Side-chain replacements in a minibinder against shikimate kinase

Target, shikimate kinase from Alphaproteobacteria: MSHNFEIQHKKPIALVGLMGAGKTTIGKKLSEYLTIDFFDTDEEIEKTIGKKIPSIFSTFGEKTFREYEKKVIKTIFSGRPAVVATGGGAFMDADTRALINNTGTSIWIKADLETLVQRIDEDGTRPLLKKQQKREVLEHLISERYPIYSKADITVISKIEPIEKTLQRLISALEKGSVR

Starting binder, 70 residues: MSEEEKELVKFLKALLKVFSEQNGAKEATKESVAYFFFLKFENKAFIEELSKIPDDLADKVIEEFKEKNQ

Structure prediction before any mutation:
Amino acid sequence: MSHNFEIQHKKPIALVGLMGAGKTTIGKKLSEYLTIDFFDTDEEIEKTIGKKIPSIFSTFGEKTFREYEKKVIKTIFSGRPAVVATGGGAFMDADTRALINNTGTSIWIKADLETLVQRIDEDGTRPLLKKQQKREVLEHLISERYPIYSKADITVISKIEPIEKTLQRLISALEKGSVR
Amino acid sequence: MSEEEKELVKFLKALLKVFSEQNGAKEATKESVAYFFFLKFENKAFIEELSKIPDDLADKVIEEFKEKNQ
Repeated sequence: MSHNFEIQHKKPIALVGLMGAGKTTIGKKLSEYLTIDFFDTDEEIEKTIGKKIPSIFSTFGEKTFREYEKKVIKTIFSGRPAVVATGGGAFMDADTRALINNTGTSIWIKADLETLVQRIDEDGTRPLLKKQQKREVLEHLISERYPIYSKADITVISKIEPIEKTLQRLISALEKGSVR
Repeated sequence: MSEEEKELVKFLKALLKVFSEQNGAKEATKESVAYFFFLKFENKAFIEELSKIPDDLADKVIEEFKEKNQ
């Protein structure tokens, strides 16, 4: 008889990674599996301030946005266990990263460049970037962020496949890290 | 220029400062700035707000920024 991962997870779980990796979709499914709450940090920031993120940025600047982001994550991490989909920049902050890694579990949902390119749509009245320029922007973010995302406790590969397969790998990785 | 356009230009200038620090001013266009912040903040509203600026006005603002930040 295999050990079931049915015990309630006692620590918060933060999903980190770039847009297009599947953090929100995977996070919601994981929270349902674990029977704990789900939070999206960007939504929580907007609720707290009463403004959309671009307005927060233009009114207060990036530094202030990042301070609110840090506070929101701290609040979630001090409460009941939850799955938290973090904005792509949250884990870049060393204090936030230390909080997550010291009091909960961080999971990097890692997608390669081709997967990101395929999943990330351009919205607008005309093409914003040629395919090569899109790749170049993503390459810059990968080179800047992946070394820091690699400091997450767990890395789970996200591929072009049914999301349940990514979820299964994530759950398996969590079970390996749990003695309960 | 309308008051709304003045606020949008102010918004674009704020984005250009951060964009230039991380990518260099040479790479700036209305499109590359919008896409970078869309990905950086994972928020389509950056594209939506910048799309409200007529392309010729945005290009003028960006070229002036590049001249001042060479």

One side of the target site is a helical patch around Ile53, Pro54 and Phe57. The other is a largely nonpolar surface formed by Met19, Leu128, Leu129, Val137 and Leu141, with charged Glu62, Arg66 and Arg145 also within reach. All structures and binding effects here are computed, and none has been measured. Each mutant is compared with the parent, meaning the best design so far.

The first mutant combines F41Y, E42K and D55E. Binder Phe41 rests against target Ile53, Phe57, Glu62 and Phe65. Binder Glu42 pairs with target Lys23 and hydrogen-bonds to the backbone of Met19 and Gly88, while binder Asp55 has no regular partner. Predicted binding is far weaker, and no reliable pose emerges. A hydroxyl in a crowded pocket or a reversed charge near Lys23 could each be responsible.

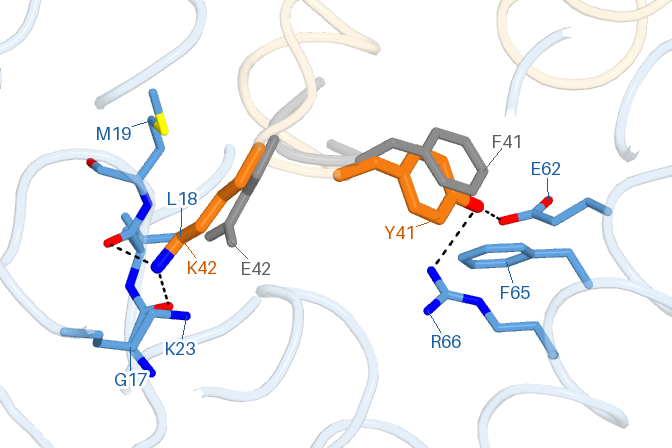
E42K and F41Y near target Met19, Lys23, Glu62 and Phe65, with old side chains gray, new ones orange and target residues blue. The close-ups each come from a single predicted structure, whose polar contacts are dashed; the text follows the consensus of the predictions, so the two can differ.

I47M alters a residue in the binder's third helix that leans on target Leu128. The replacement is predicted to be tolerated, and the parent stays. Methionine keeps that contact, suggesting that either nonpolar shape serves.

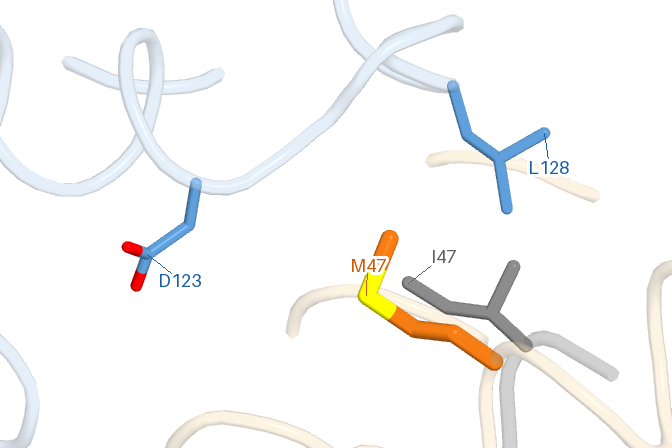
I47M beside target Asp123 and Leu128.

Y35I and F38M remove two rings from the second helix. Binder Tyr35 touches target Ile120, Leu129, Lys134 and Val137, and binder Phe38 touches Met19 and Ile120. The pair is predicted to be advantageous and is carried forward. Ile35 retains Leu129, Lys134 and Val137 and adds Gln133, Met38 stays on Met19, and both leave Ile120. Slimmer nonpolar side chains may settle more easily here, though neither replacement is tried alone.

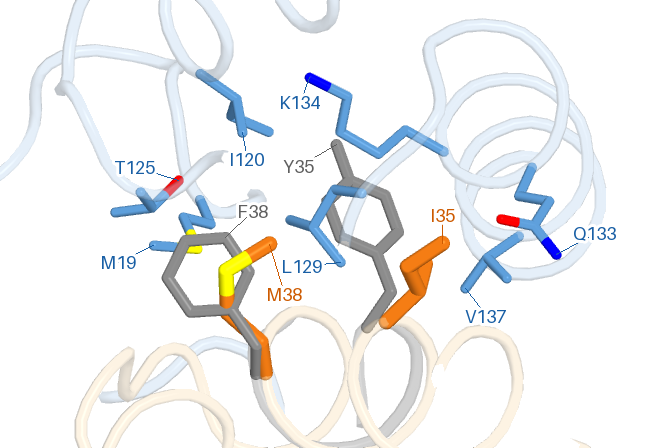
Y35I and F38M among target Met19, Ile120, Leu129, Gln133 and Val137.

Next come E31Y and K40E. Binder Glu31 now only grazes target Leu129, Lys130 and Gln133. Binder Lys40 forms a salt bridge with target Glu62 and a backbone hydrogen bond with Arg145, although it lies near the positive charges of Arg66 and Arg145. The mutant is computed to be highly unfavorable, with no trustworthy pose. Turning the Glu62 attraction into repulsion is a plausible cause, but Tyr31 may contribute.

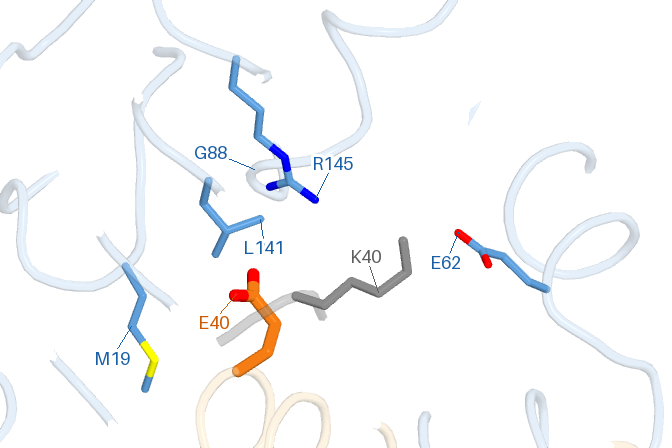
K40E, laid onto the parent's pose, near target Glu62 and Arg145.

E42Q removes the charge from the binder loop residue that touches target Leu18, Met19 and Gly88 and pairs with Lys23. Predicted binding is essentially unchanged, so the parent keeps its glutamate. Gln42 loses the salt bridge but holds the hydrogen bond to the Met19 backbone and reaches Leu141. The charge appears dispensable.

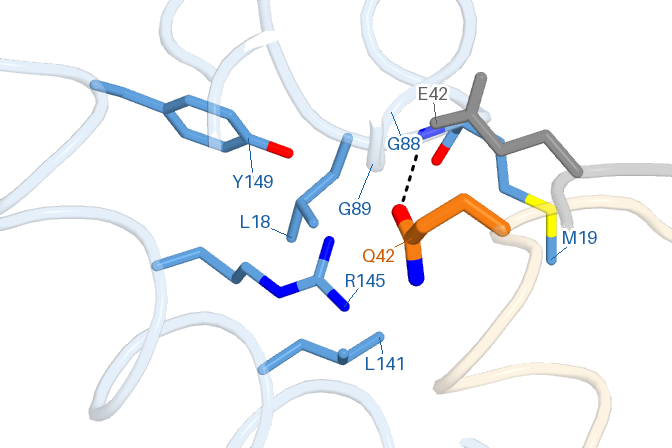
E42Q near target Leu18, Met19, Gly88 and Leu141.

L39Q puts an amide in place of a second-helix leucine lying against target Val137 and Leu138. Predicted binding is stronger, and this mutant becomes the parent. Gln39 keeps Val137 and trades Leu138 for His140, a more polar neighbor that may suit it. The surroundings also shift: binder Ala34 meets target Leu128, Met38 meets Val137, and Glu42 exchanges Lys23 for Leu141. The gain may therefore reflect how the whole helix sits.

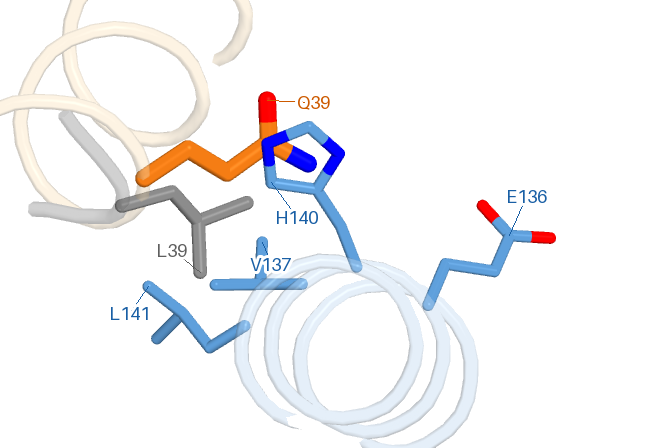
L39Q near target Val137, His140 and Leu141, with the old binder laid onto the new pose.

S51A takes the hydroxyl from a third-helix residue that just brushes target Arg126 and Leu128. The effect is computed to be neutral, and the replacement is not kept. Alanine is equally peripheral, so the hydroxyl probably does little.

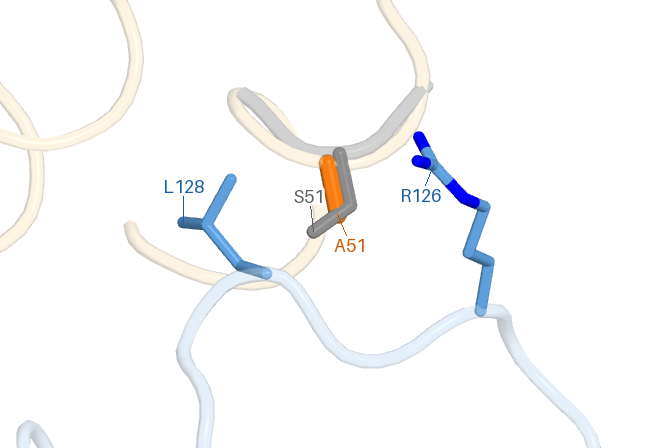
S51A beside target Arg126 and Leu128.

K10F and L15Q, in the first helix, are combined with D55E. Binder Lys10 skims target Ser58 and Thr59, binder Leu15 sits on Phe57, and binder Asp55 is clear of the target. Predicted binding is greatly reduced. Phe10 and Gln15 make only glancing contact with Ser58, and Glu55 finds no partner. Losing leucine's nonpolar cover on Phe57 is a likely cost, although the replacements are not separated.

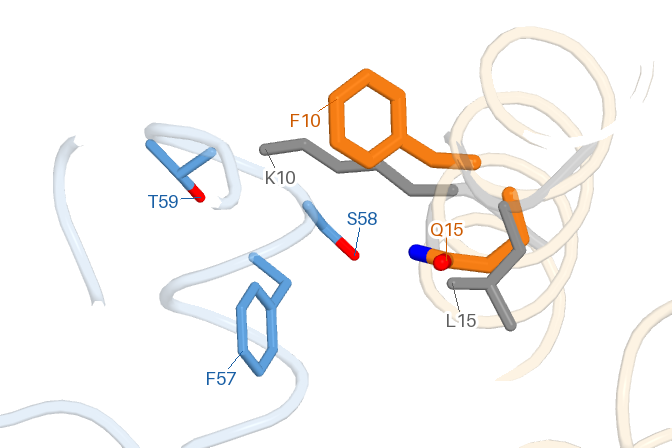
L15Q and K10F facing target Phe57, Ser58 and Thr59.

The following mutant carries A45E, E49R and P54R. Binder Ala45 and Glu49 both touch target Pro54, whereas the binder's own Pro54 lies in a loop without lasting target contacts. The set is predicted to be damaging. Glu45 pairs with target Lys52 but approaches the like charge of Glu46, Arg49 hydrogen-bonds to Ser55, and Arg54 engages nothing. Binder Asn43 loses its hydrogen bond to target Asp42. Repulsion, crowding or a loosened binder loop may outweigh the new polar bonds.

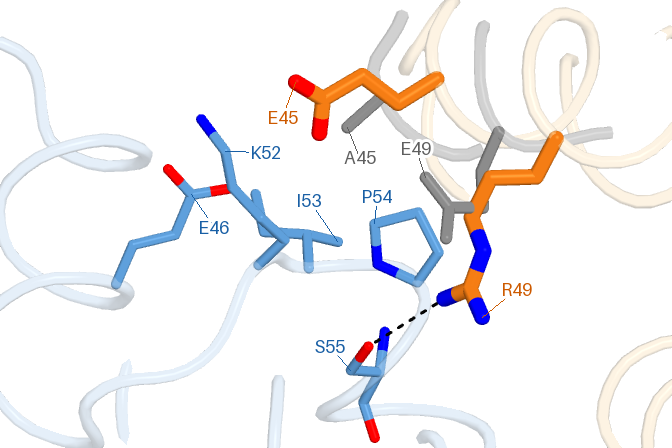
A45E and E49R near target Glu46, Lys52, Pro54 and Ser55.

E42Q is now tried on the parent containing Gln39. Here binder Glu42 touches target Leu18, Met19 and Leu141, and its salt bridge is with Arg145. Predicted binding stays about level, and the parent stands. Glutamine preserves the packing and the Met19 backbone hydrogen bond and adds Gly88, so this salt bridge also seems optional.

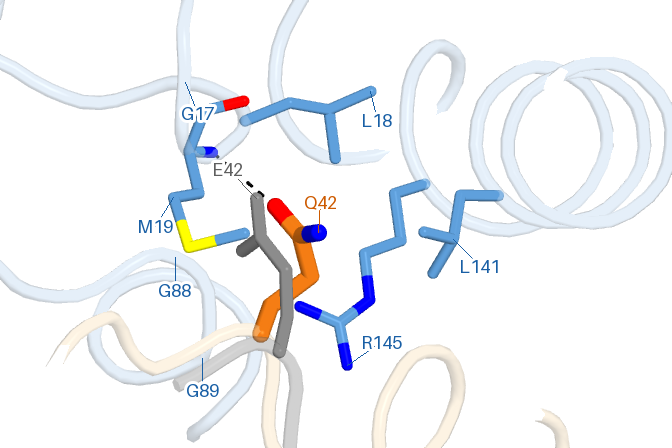
E42Q among target Leu18, Met19, Gly88, Leu141 and Arg145.

M38Y and F41R change second-helix residues that rest on target Val137 and Glu62, respectively. Together they are predicted to be severely damaging. Tyr38 spreads across Met19, Ile120, Leu129 and Val137, but binder Gln39 loses His140. Arg41 touches Phe65 and comes close to Arg66 without pairing with Glu62. Charge repulsion there, or displacement by the bulky tyrosine, could cancel the value of the wider contact.

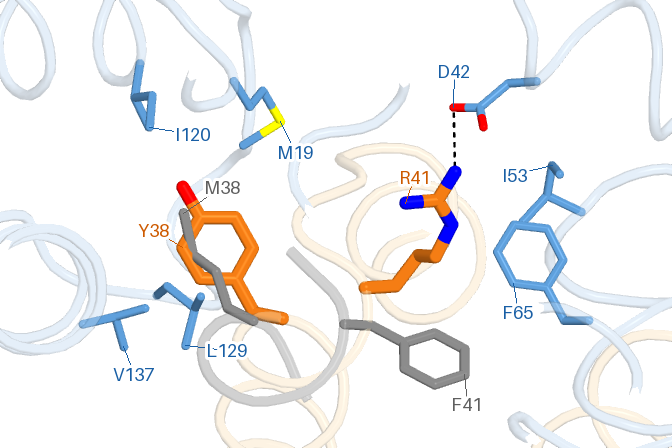
F41R and M38Y near target Met19, Ile53, Phe65, Leu129 and Val137.

Q39L and E42F make two polar positions nonpolar. Binder Gln39 contacts target Val137 and His140, and binder Glu42 bonds to the Met19 backbone and Arg145. The combination is predicted to be tolerated, without displacing the parent. Leu39 keeps both neighbors, so reaching His140 does not require an amide. Phe42 gives up the polar bonds and covers Leu18, Met19, Ile120, Leu138 and Leu141. That packing may offset the lost bonds and any cost of restoring leucine.

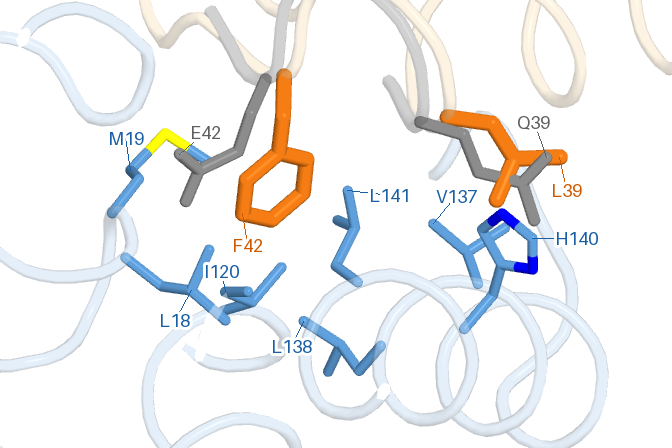
E42F and Q39L among target Leu18, Met19, Val137, His140 and Leu141.

F46M, I47M and L50Y all fall in the third helix. Binder Phe46 lies against target Ile53 and Phe57, Ile47 now scarcely reaches Leu128, and Leu50 rests on it. Predicted binding is improved, and all three pass into the parent. Met46 and Tyr50 keep their predecessors' partners, while Met47 reaches Met19. In the first helix, binder Phe11 gains target Phe57 and Lys10 hydrogen-bonds to Thr59, though binder Phe37 leaves Phe57. Flexible methionines and a broad ring may fit the surface more closely. I47M alone was neutral in an earlier parent, and the credit cannot be assigned to one replacement.

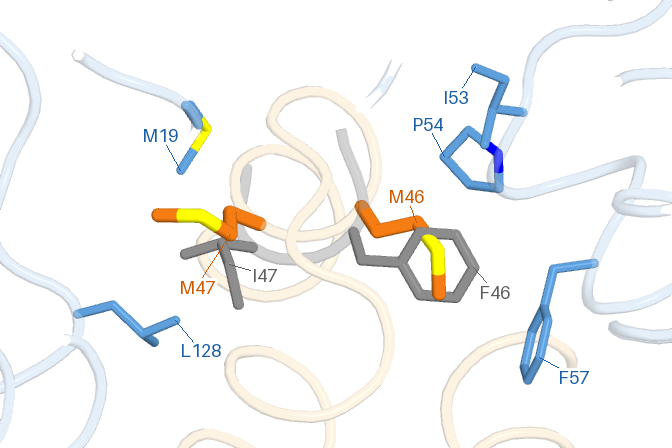
F46M and I47M near target Met19, Ile53, Phe57 and Leu128.

A45Q and Y50H replace the binder residues that touch target Pro54 and Leu128, respectively. For this mutant, predicted binding is weaker. Gln45 still meets Pro54, but His50 has no consistent contact. The smaller, more polar ring probably covers Leu128 poorly, and extra bulk at position 45 may also count.

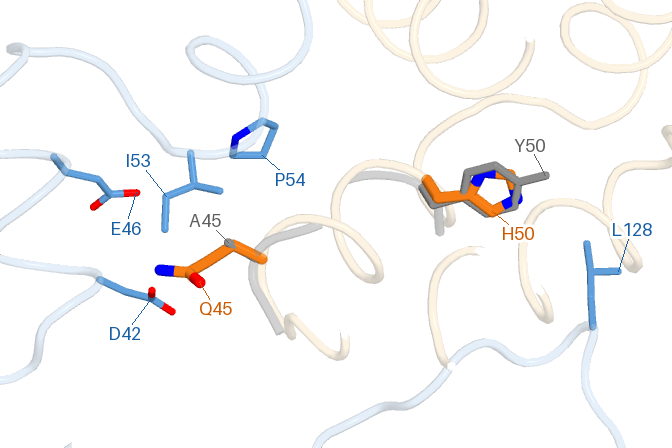
A45Q and Y50H near target Ile53, Pro54 and Leu128.

E42D shortens the binder loop acid that bonds to the backbone of target Met19 and pairs with Arg145. Predicted binding is much the same, and the parent is retained. Aspartate reproduces both bonds and the packing on Leu18, Met19 and Leu141, suggesting some latitude in length.

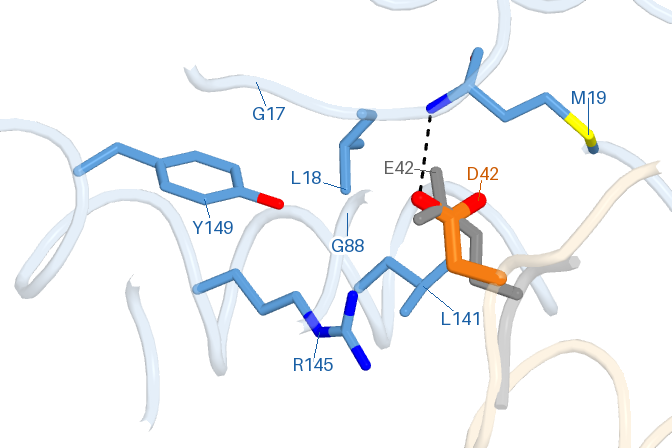
E42D near target Leu18, Met19, Leu141 and Arg145.

A14F and V18M enlarge two first-helix residues. Both touch target Phe57, and binder Ala14 also meets Ser58. The pair is computed to be neutral and is not adopted. Phe14 keeps both partners, but binder Met18, Phe11 and Leu15 are all off Phe57, and Lys40 loses its salt bridge to target Glu62. The new ring may substitute for these contacts instead of adding to them.

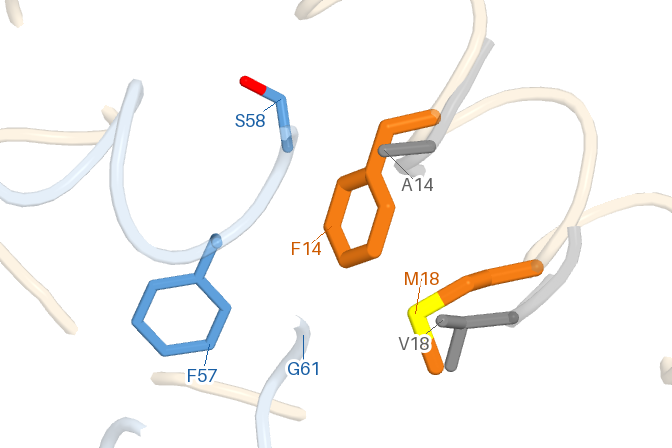
A14F and V18M facing target Phe57 and Ser58.

The best design carries Y35I, F38M, L39Q, F46M, I47M and L50Y. Its predicted binding is much stronger than that of the starting binder, and its interface is modelled with confidence.

Final binder: MSEEEKELVKFLKALLKVFSEQNGAKEATKESVAIFFMQKFENKAMMEEYSKIPDDLADKVIEEFKEKNQ

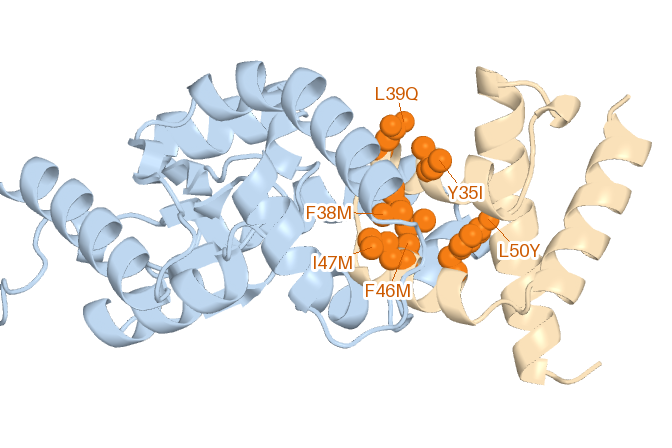
The final complex, with the target pale blue, the binder pale orange and side chains that differ from the start as orange spheres.

Against this target, the predictions favor nonpolar cover on both sides of the site. Binder Phe11, Ala14, Leu15, Val18, Phe41 and Met46 surround target Phe57, and small Ala45 sits on Pro54. Opposite them, aliphatic Ile35 and Met38 meet target Leu129 and Val137, Met47 meets Met19, and Tyr50 covers Leu128. Glutamine is favored at binder position 39, beside target Val137 and His140, and Lys40 supplies a positive partner for Glu62. Position 42 is permissive, accepting either acid, glutamine or, together with Leu39, phenylalanine.

The predictions argue against charge reversal at binder positions 40 and 42, polar or charged replacements at 15 and 41, tyrosine at 38, larger polar residues at 45 and histidine at 50. Each of these appears only alongside other replacements, so the individual cautions are inferences.